Mutating a nanobody against the anti-sigma B factor antagonist of Pseudidiomarina aestuarii

Target sequence: MAATATWSPQEDATVIALSGPLDRNSVPALWQERAKWLAGEGDLTLHLADVEKVDSAGVALLIQAQKILKQQRRTLKLQQANRQLRAIVEVSGVADLLNFND

Starting nanobody, numbered sequentially along the chain: EVQLQESGGGLVQAGGSLRLSCAASGSILSINAVGWYRQAPGKQREVVAVILTSGSTLYVDSVKGRFTISRDNAKNTVYLQMNSLKPEDTAVYYCNVKRLSIYAPDEWGKGTLVTVSS

This is the structural model for those sequences.
């Protein structure tokens, strides 16, 4: 069974749910699709409730997504981030670059 | 290409002290968050201490007041001063640099063994 990361639109058009691992093995493929899940105007919310395994590649994806949106004058919001994600963000010193908005 | 080299491990009696060093070529240790992690046999690797680019430090509760992480930018070296060592501190200690790259892995050293005898 391949461990892949997926994305899906939600009923709220400003929300994209991410599912599966956000780690070194899964993140590159999800990043290749970024034009699709970052598409649109205005702020974007990533709902992370179904993300379980995270490593620093997952945090890097979120930081780079935030940078892209910031260049477009948009805000990235993160909902339901698990403890592992929050811990990696903290030990990486990038908490002030991300908006955890439950 | 950067390589991290840990040193300073060894055998020490409970209550003793050791100072671990993490050295790198280049400036990688001065411009990234750097951490010490440890892995005891049969256990997962866990964070011990982190020094952020701001100079702020983070410690796991079990080592607070006993361990001190510091950075010497002139020597491109990060240290872990370990005082009041306990047998449960026995582990291989790893230096880690958080690069936050989608494609490239974080940088890890090879590890240095610390054994604390009772």
């Amino acid at each position: 069974m391949a461990a892949t990361a997926t994305w899906s639109p939600q009923e709220d058009a400003t929300v994209i749910a991410l599912s599966g691992p956000l780690d070194r093995n899964s993140v590159p493929a999800l990043w290749q699709e970024r034009a699709k899940w970052l598409a649109g105007e205005g702020d974007l919310t990533l709902h992370l409730a179904d993300v379980e395994k995270v490593d620093s590649a997952g945090v890097a994806l979120l930081i780079q997504a935030q940078k892209i949106l910031k260049q477009q004058r948009r805000t990235l919001k993160l909902q339901q981030a698990n403890r592992q994600l929050r811990a990696i963000v903290e030990v990486s010193g990038v908490a002030d670059l991300l908006n955890f908005n439950d | 290409e950067v390589q991290l080299q840990e040193s300073g491990g060894g055998l020490v009696q409970a209550g003793g002290s050791l100072r671990l060093s993490c050295a790198a070529s280049g400036s990688i240790l001065s411009i990234n968050a750097v951490g010490w992690y440890r892995q005891a046999p049969g256990k997962q690797r866990e964070v011990v201490a982190v020094i952020l680019t701001s100079g702020s430090t983070l410690y796991v509760d079990s080592v607070k007041g006993r361990f001190t992480i510091s950075r010497d930018n002139a020597k491109n070296t990060v240290y872990l001063q370990m005082n009041s060592l306990k047998p449960e501190d026995t582990a291989v200690y790893y230096c880690n640099v958080k690069r936050l790259s989608i494609y490239a892995p974080d940088e890890w050293g090879k590890g240095t063994l610390v054994t604390v005898s009772s």

Every structure and binding outcome here is a computed prediction, not a measurement.

Mutant 1. The mutations I102L, Y103W and D106H all fall in the binder's CDR3. I102 lies against the target's V27, W31, A60, L61 and Q64, Y103 rests on target P28, and D106 hydrogen-bonds to target S56. What this trio does, basically, is sharply reduce predicted binding. The model finds no reliable placement for the mutant, so there are no new contacts to read. Disturbing three contact points at once may be too much, and the starting design remains the running best.

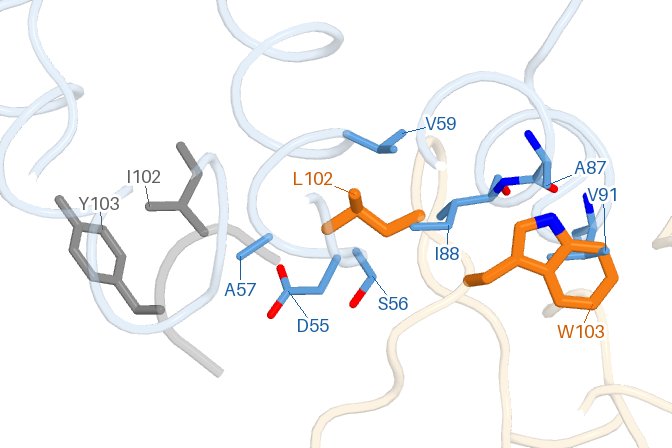
I102L and Y103W, overlaid on the earlier pose near target S56, A57, V59 and V91, with old side chains gray, new ones orange and target residues blue. The close-ups each come from a single predicted structure, whose polar contacts are dashed; some don't hold up in repeat predictions, and the text doesn't count them.

Mutant 2. L58R replaces a CDR2 leucine that leans on the target's helical residues E90 and V91. With this mutation, the binder is predicted to hold the target far more loosely. Its position on the target becomes uncertain. Arginine could in principle pair with a glutamate, but in this sequence that possibility apparently does not make up for the leucine's nonpolar contact. The mutation is set aside.

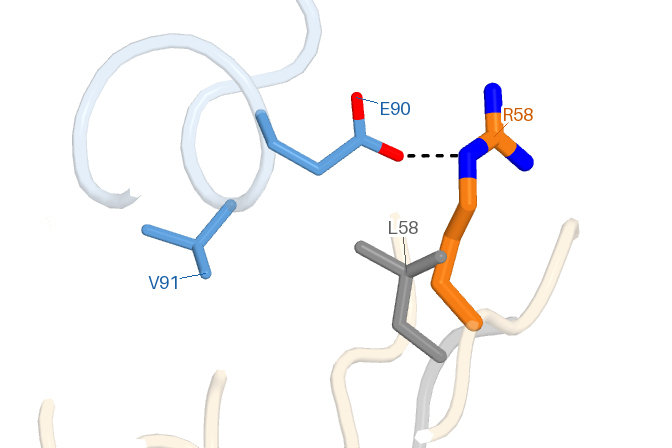
L58R beside target E90 and V91.

Mutant 3. L100I and I102R alter two hydrophobic CDR3 residues. L100 touches the target's V59, S92 and V94, while I102 covers the patch around target W31. This pair within the binding region strongly disfavors binding in the prediction. No dependable pose emerges. Burying a charge in a mostly nonpolar patch is a plausible cause, though the shifted branch point at position 100 could also matter. Neither mutation is kept.

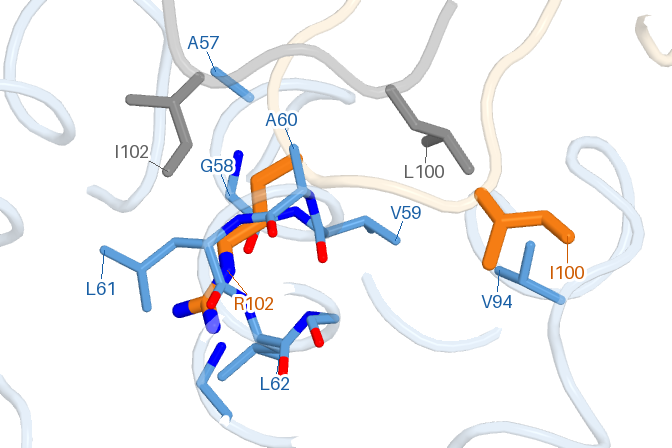
I102R and L100I, overlaid on the earlier pose near target V59, A60, L61 and V94.

Mutant 4. L58P, I102V and Y103N change the residues that meet target E90 and V91, the W31 patch, and P28, respectively. Taken as a set, they appear to disfavor predicted binding heavily. The model cannot settle on a complex. Proline restricts the backbone, and valine and asparagine are smaller than the residues they replace, so several explanations are possible. The starting design stays.

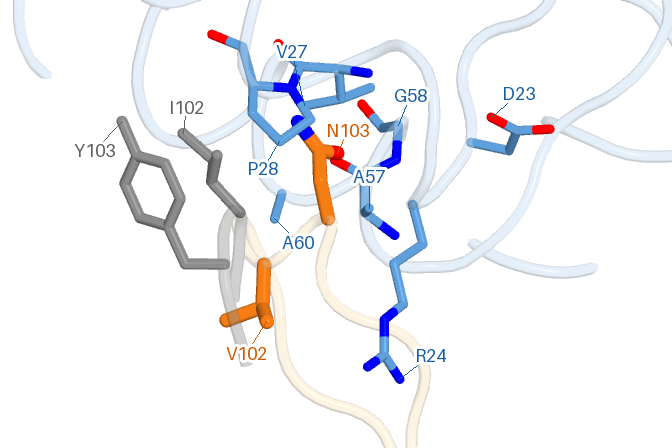
I102V and Y103N, overlaid on the earlier pose near target R24, V27, P28 and A60.

Mutant 5. L100H swaps the leucine that sits against target V59, S92 and V94 for histidine. Should the binder carry this mutation, its affinity is expected to fall steeply. The mutant has no trustworthy pose. Since nothing else changes, position 100 is clearly sensitive, perhaps because a flat, polar ring suits the two target valines less well than leucine does. L100 is retained.

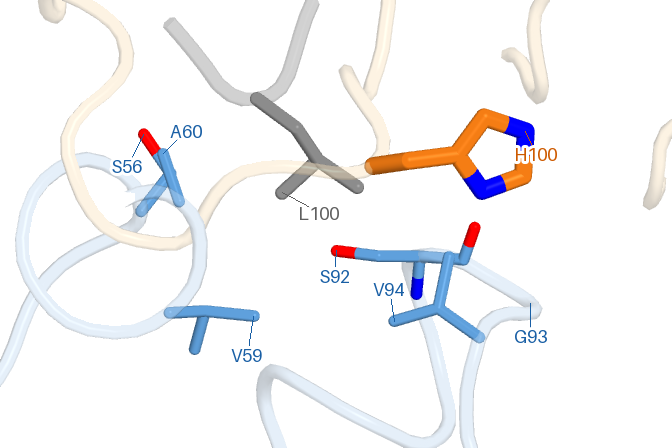
L100H, overlaid on the earlier pose near target V59, S92 and V94.

Mutant 6. L58R and Y103N return, now with K98L in CDR3. Beforehand, L58 contacts target E90 and V91, K98 contacts target S92, and Y103 contacts target P28. Grafting the three onto the running best improves its predicted grip. R58 lies along target V91 and G93, while L98 only grazes V91 and S92, and N103 only grazes P28. The binder's framework joins in: Q44 meets target K53, V47 meets target A87, and the R45 backbone hydrogen-bonds to target Q84. Meanwhile, binder A33, L52 and D106 lose their contacts with target S92, G93 and S56, respectively.

The binder seems to have reseated itself. Removing the lysine charge near a nonpolar surface may help, but no mutant tests K98L alone. L58R is unfavorable by itself, so its effect evidently depends on context or is outweighed here. All three mutations enter the running best.

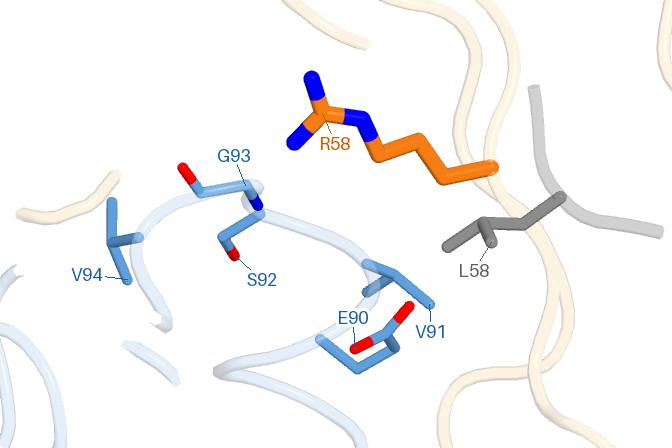
L58R among target E90, V91, S92, G93 and V94.

Mutant 7. R99Y changes a CDR3 residue that hydrogen-bonds to target S56 through its backbone. What the mutation does, basically, is boost predicted binding. Y99 keeps that bond, and the gains appear elsewhere: binder R58 forms a salt bridge with target E90, and binder A104 settles against target R24. Binder V47 leaves target A87 and I88, and binder L100 leaves target S56. The effect looks indirect, perhaps through a changed loop shape or one less positive charge near target R24. R99Y is carried forward.

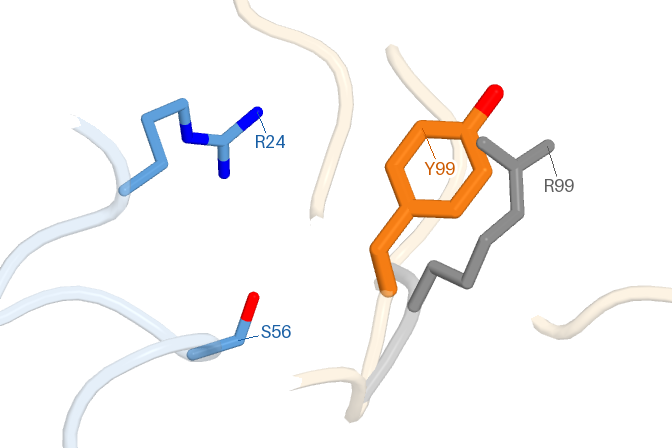
R99Y with target R24 and S56.

Mutant 8. I31T changes a CDR1 residue with no lasting target contact, and L52H changes a CDR2 residue that just brushes target V91 and S92. With this pair, the binder is predicted to bind more tightly. H52 hydrogen-bonds to the backbone of target V91 and rests on S92, and binder V47 regains target I88. T31 stays clear of the target. Histidine offers a polar group that leucine lacks, which is a tempting explanation, but the two mutations are not separated here. Both join the running best.

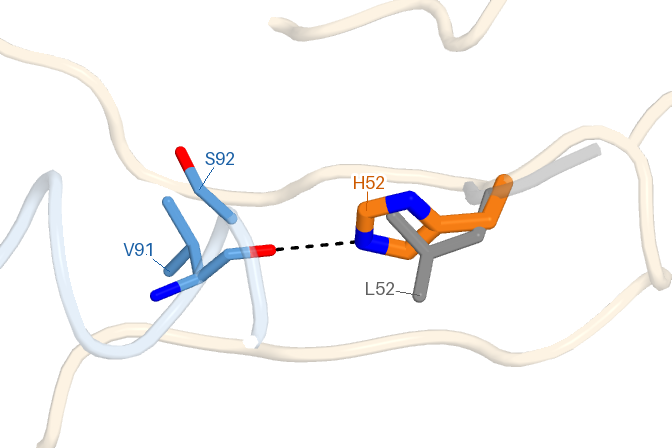
L52H next to target V91 and S92.

Mutant 9. N96E alters a CDR3 residue that makes no steady contact, while I102F puts a ring in place of the isoleucine on the target's W31 patch. These mutations strongly disfavor modelled binding. F102 reaches the same five target residues and E96 reaches none, but binder R58 loses a hydrogen bond to the target E90 backbone, and binder A104 leaves target R24. The larger ring may nudge the binder out of position, or the new charge may unsettle the loop. Both are dropped.

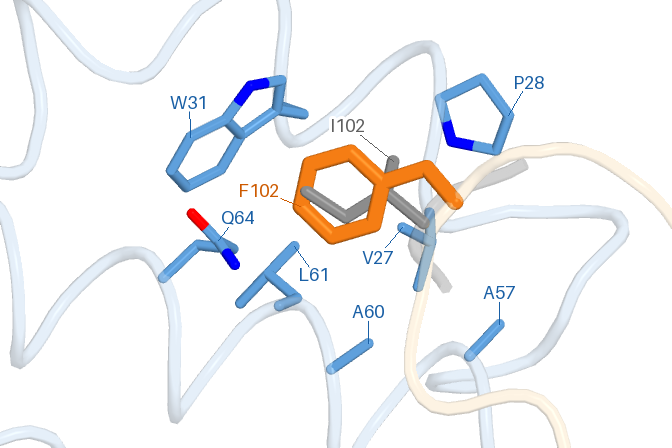
I102F against target V27, W31, A60, L61 and Q64.

Mutant 10. L98I and I102L exchange leucine and isoleucine at two binder positions, the first touching target S92 and the second the W31 patch. Taken together, they appear to weaken predicted binding greatly. I98 hardly reaches S92, and L102 loses target Q64 while keeping its other four neighbors. These side chains are isomers, so the likely issue is shape: isoleucine branches one carbon closer to the backbone. The running best is unchanged.

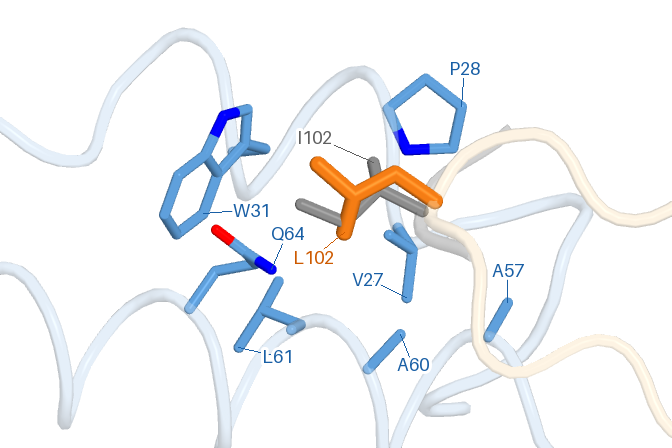
I102L with target V27, W31, A60, L61 and Q64.

Mutant 11. V50L and Y59R in CDR2 accompany I102L. Binder V50 rests on target V91, Y59 skims the same residue, and I102 occupies the W31 patch. Should the binder carry all three, its predicted affinity will fall. L50 still contacts V91, R59 skims target E90 and V91, and L102 again misses target Q64. Binder Q44, V60 and D61 gain contacts with target Q84, A87 and E90, respectively. However, binder R58 loses both its salt bridge and its hydrogen bond to E90, and L98 leaves target S92. The new contacts seem a poor trade, and none of the mutations is kept.

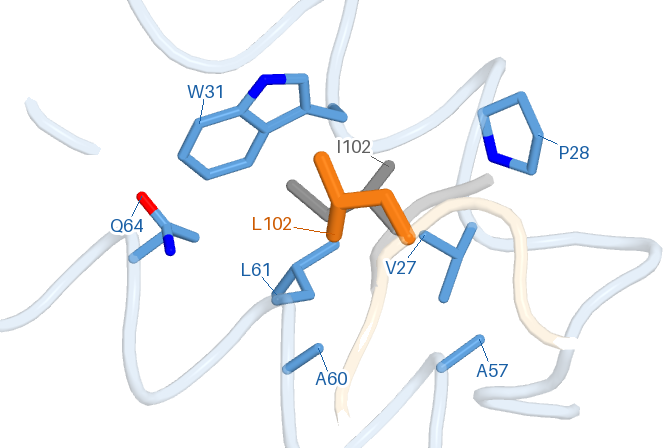
I102L near target W31, A60, L61 and Q64.

Mutant 12. L100I and I102H replace the leucine now touching target V59 and the isoleucine on the W31 patch. Grafting them onto the running best greatly loosens its predicted grip. The model gives no credible placement. As in mutant 3, a more polar residue at 102 comes with a differently branched one at 100, and either could be responsible. Both are discarded.

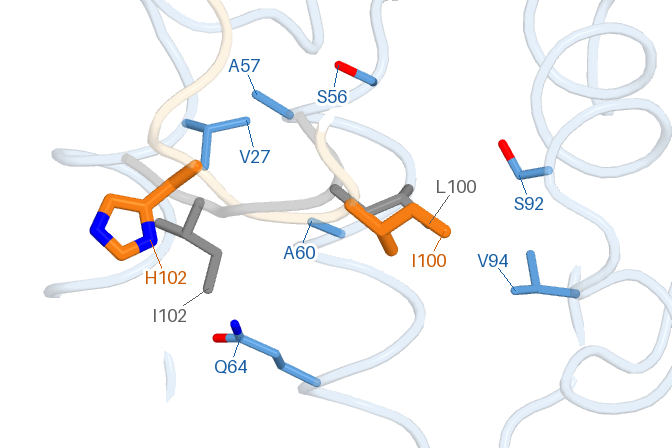
I102H and L100I near target V27, A60, Q64, S92 and V94.

Mutant 13. Y99R restores the original arginine where the binder's backbone bonds to target S56. What this reversal does, basically, is reduce predicted binding. The backbone bond survives, binder L100 gains target S56 and V94, and binder D106 forms a salt bridge with target R24. Yet binder L98 leaves target S92, and A104 leaves R24. This agrees with mutant 7 and suggests that the side chain at 99 influences how the rest of CDR3 sits. Y99 stays.

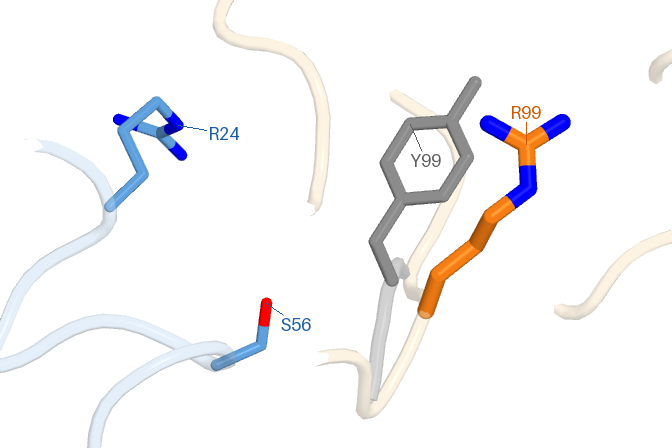
Y99R with target R24 and S56.

Mutant 14. L98S puts a small polar residue in place of the leucine against target S92. With this mutation, the binder is expected to bind far more loosely. S98 hydrogen-bonds to target S56, as does binder D106, and binder L100 also touches S56. But the backbone bonds from binder Y99 to S56 and from P105 to target R24 disappear. P105 now merely lies against R24, and binder A104 leaves it. Leucine's bulk probably supports the loop in a way that new hydrogen bonds cannot replace. L98 is retained.

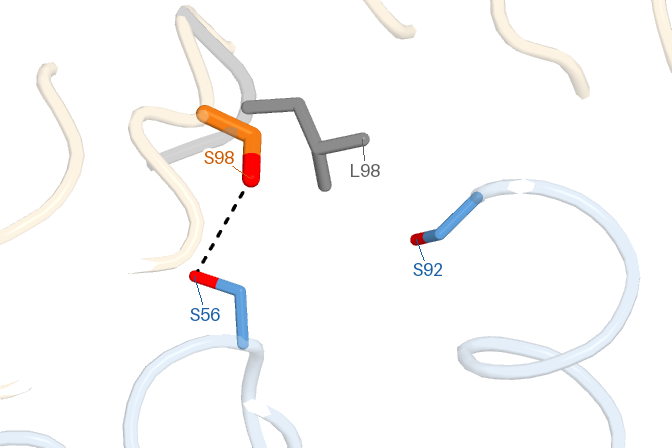
L98S with target S56 and S92.

Mutant 15. H52L and R58K both change CDR2. H52 bonds to the target V91 backbone and touches S92. R58 holds target E90 by a salt bridge and a backbone hydrogen bond, and lies on V91 and G93. This pair within the binding region disfavors predicted binding. L52 only brushes V91 and S92, and K58 keeps just V91. Lysine preserves the charge but lacks arginine's broad, multi-donor tip, which may explain the loss of E90. The outcome could reflect either mutation, and neither is adopted.

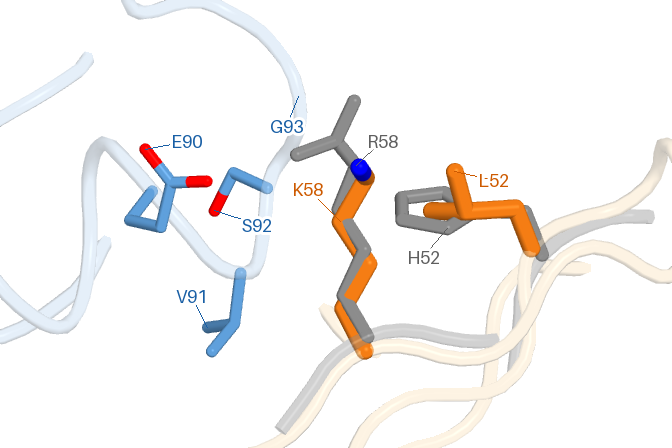
R58K and H52L near target E90, V91, S92 and G93.

Mutant 16. Y99F, N103H and D106E all lie in CDR3. Y99 makes the backbone bond to target S56, N103 grazes target P28, and D106 touches target R24 and hydrogen-bonds to N25. Taken as a group, they appear to disfavor predicted binding. F99 keeps the backbone bond, H103 sits more fully on P28, and binder L100 gains S56. E106, however, loses N25 and only skims R24 and S56. Binder A104 and P105 lose their hold on R24, and R58 loses its bond to the target E90 backbone. The longer glutamate may fit poorly beside the target's R24–N25 loop, though it is not tested alone. All three are dropped.

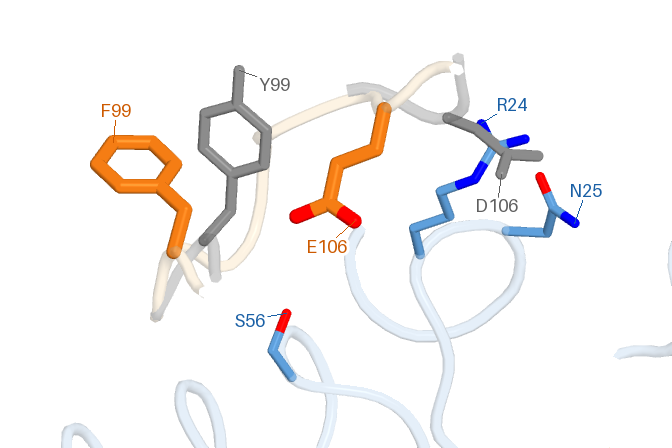
D106E and Y99F near target R24, N25 and S56.

Mutant 17. L29F and A33S change CDR1 residues with no steady target contact, and H52L removes the histidine bonded to the target V91 backbone. Should the binder carry these mutations, its predicted affinity will hold roughly steady. F29 and S33 stay off the target, and L52 makes only glancing contact with V91 and S92. Unless the CDR1 mutations compensate, the histidine's bond is dispensable. That points toward R58K as the costlier part of mutant 15 and leaves the gain in mutant 8 only partly explained. The running best stands.

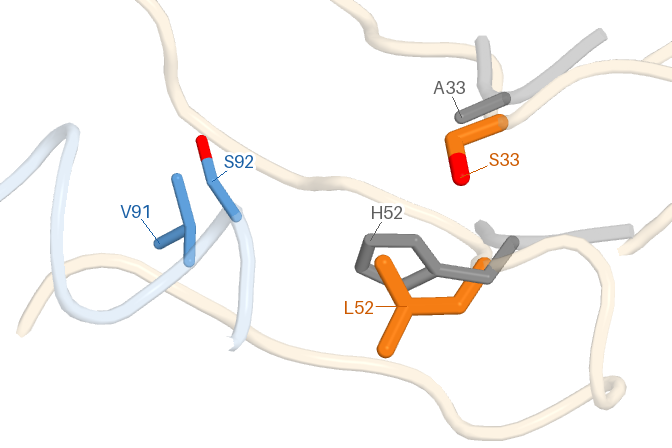
H52L and A33S near target V91 and S92.

Mutant 18. R58I, S101E and I102L replace the arginine bound to target E90, a CDR3 serine that skims target S56, A57 and A60, and the isoleucine on the W31 patch. Grafting them onto the running best loosens its predicted grip by a wide margin. I58 touches target E90 and V91 but cannot make arginine's polar bonds. E101 remains in light contact, and L102 keeps all five neighbors this time. Losing the bonds to E90 is a likely cost, and a charge beside two target alanines may add to it. None is kept.

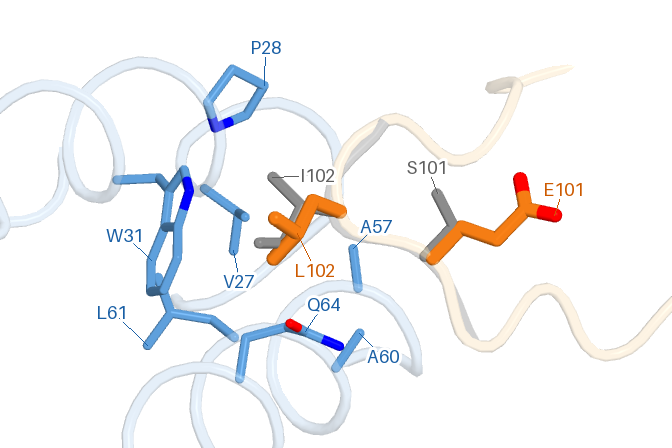
I102L and S101E near target W31, A57, A60 and Q64.

The best design overall is mutant 8, which carries I31T, L52H, L58R, K98L, R99Y and Y103N. It is predicted to bind far better than the starting nanobody, and its interface is modelled with confidence.

Final sequence: EVQLQESGGGLVQAGGSLRLSCAASGSILSTNAVGWYRQAPGKQREVVAVIHTSGSTRYVDSVKGRFTISRDNAKNTVYLQMNSLKPEDTAVYYCNVLYLSINAPDEWGKGTLVTVSS

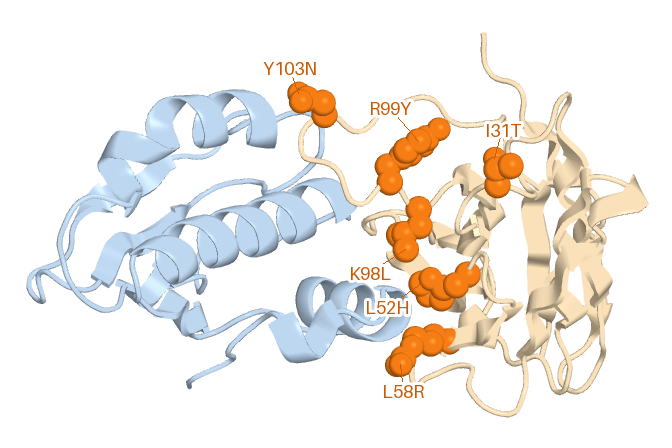
The final complex, with the target pale blue, the binder pale orange and side chains that differ from the start shown as orange spheres.

The predictions favor a binder that lays hydrophobic CDR3 side chains against the target's helices: isoleucine at 102 on V27, W31, A60, L61 and Q64, leucine at 100 on V59, and leucine at 98 on S92. Histidine at 100 and serine at 98 are each strongly disfavored. Every mutant that replaces I102 fares worse, even with leucine, although each also carries other mutations.

Polar contacts surround this core. The models prefer tyrosine to arginine at binder position 99, whose backbone bonds to target S56, while binder A104, P105 and D106 hold the target's R24–N25 loop. Arginine at 58 pairs with target E90 in the final design, but it is disfavored when added alone to the starting sequence. Binder V47 and V50 cover target V91, and framework residues Q44 and R45 extend the interface to target K53 and Q84. Position 52 appears to accept histidine or leucine, and CDR1 makes no steady contact.

The predictions argue against putting polar or charged side chains in the hydrophobic core, assuming that leucine and isoleucine are interchangeable, or trading the bonds to target E90 and R24 for new contacts elsewhere.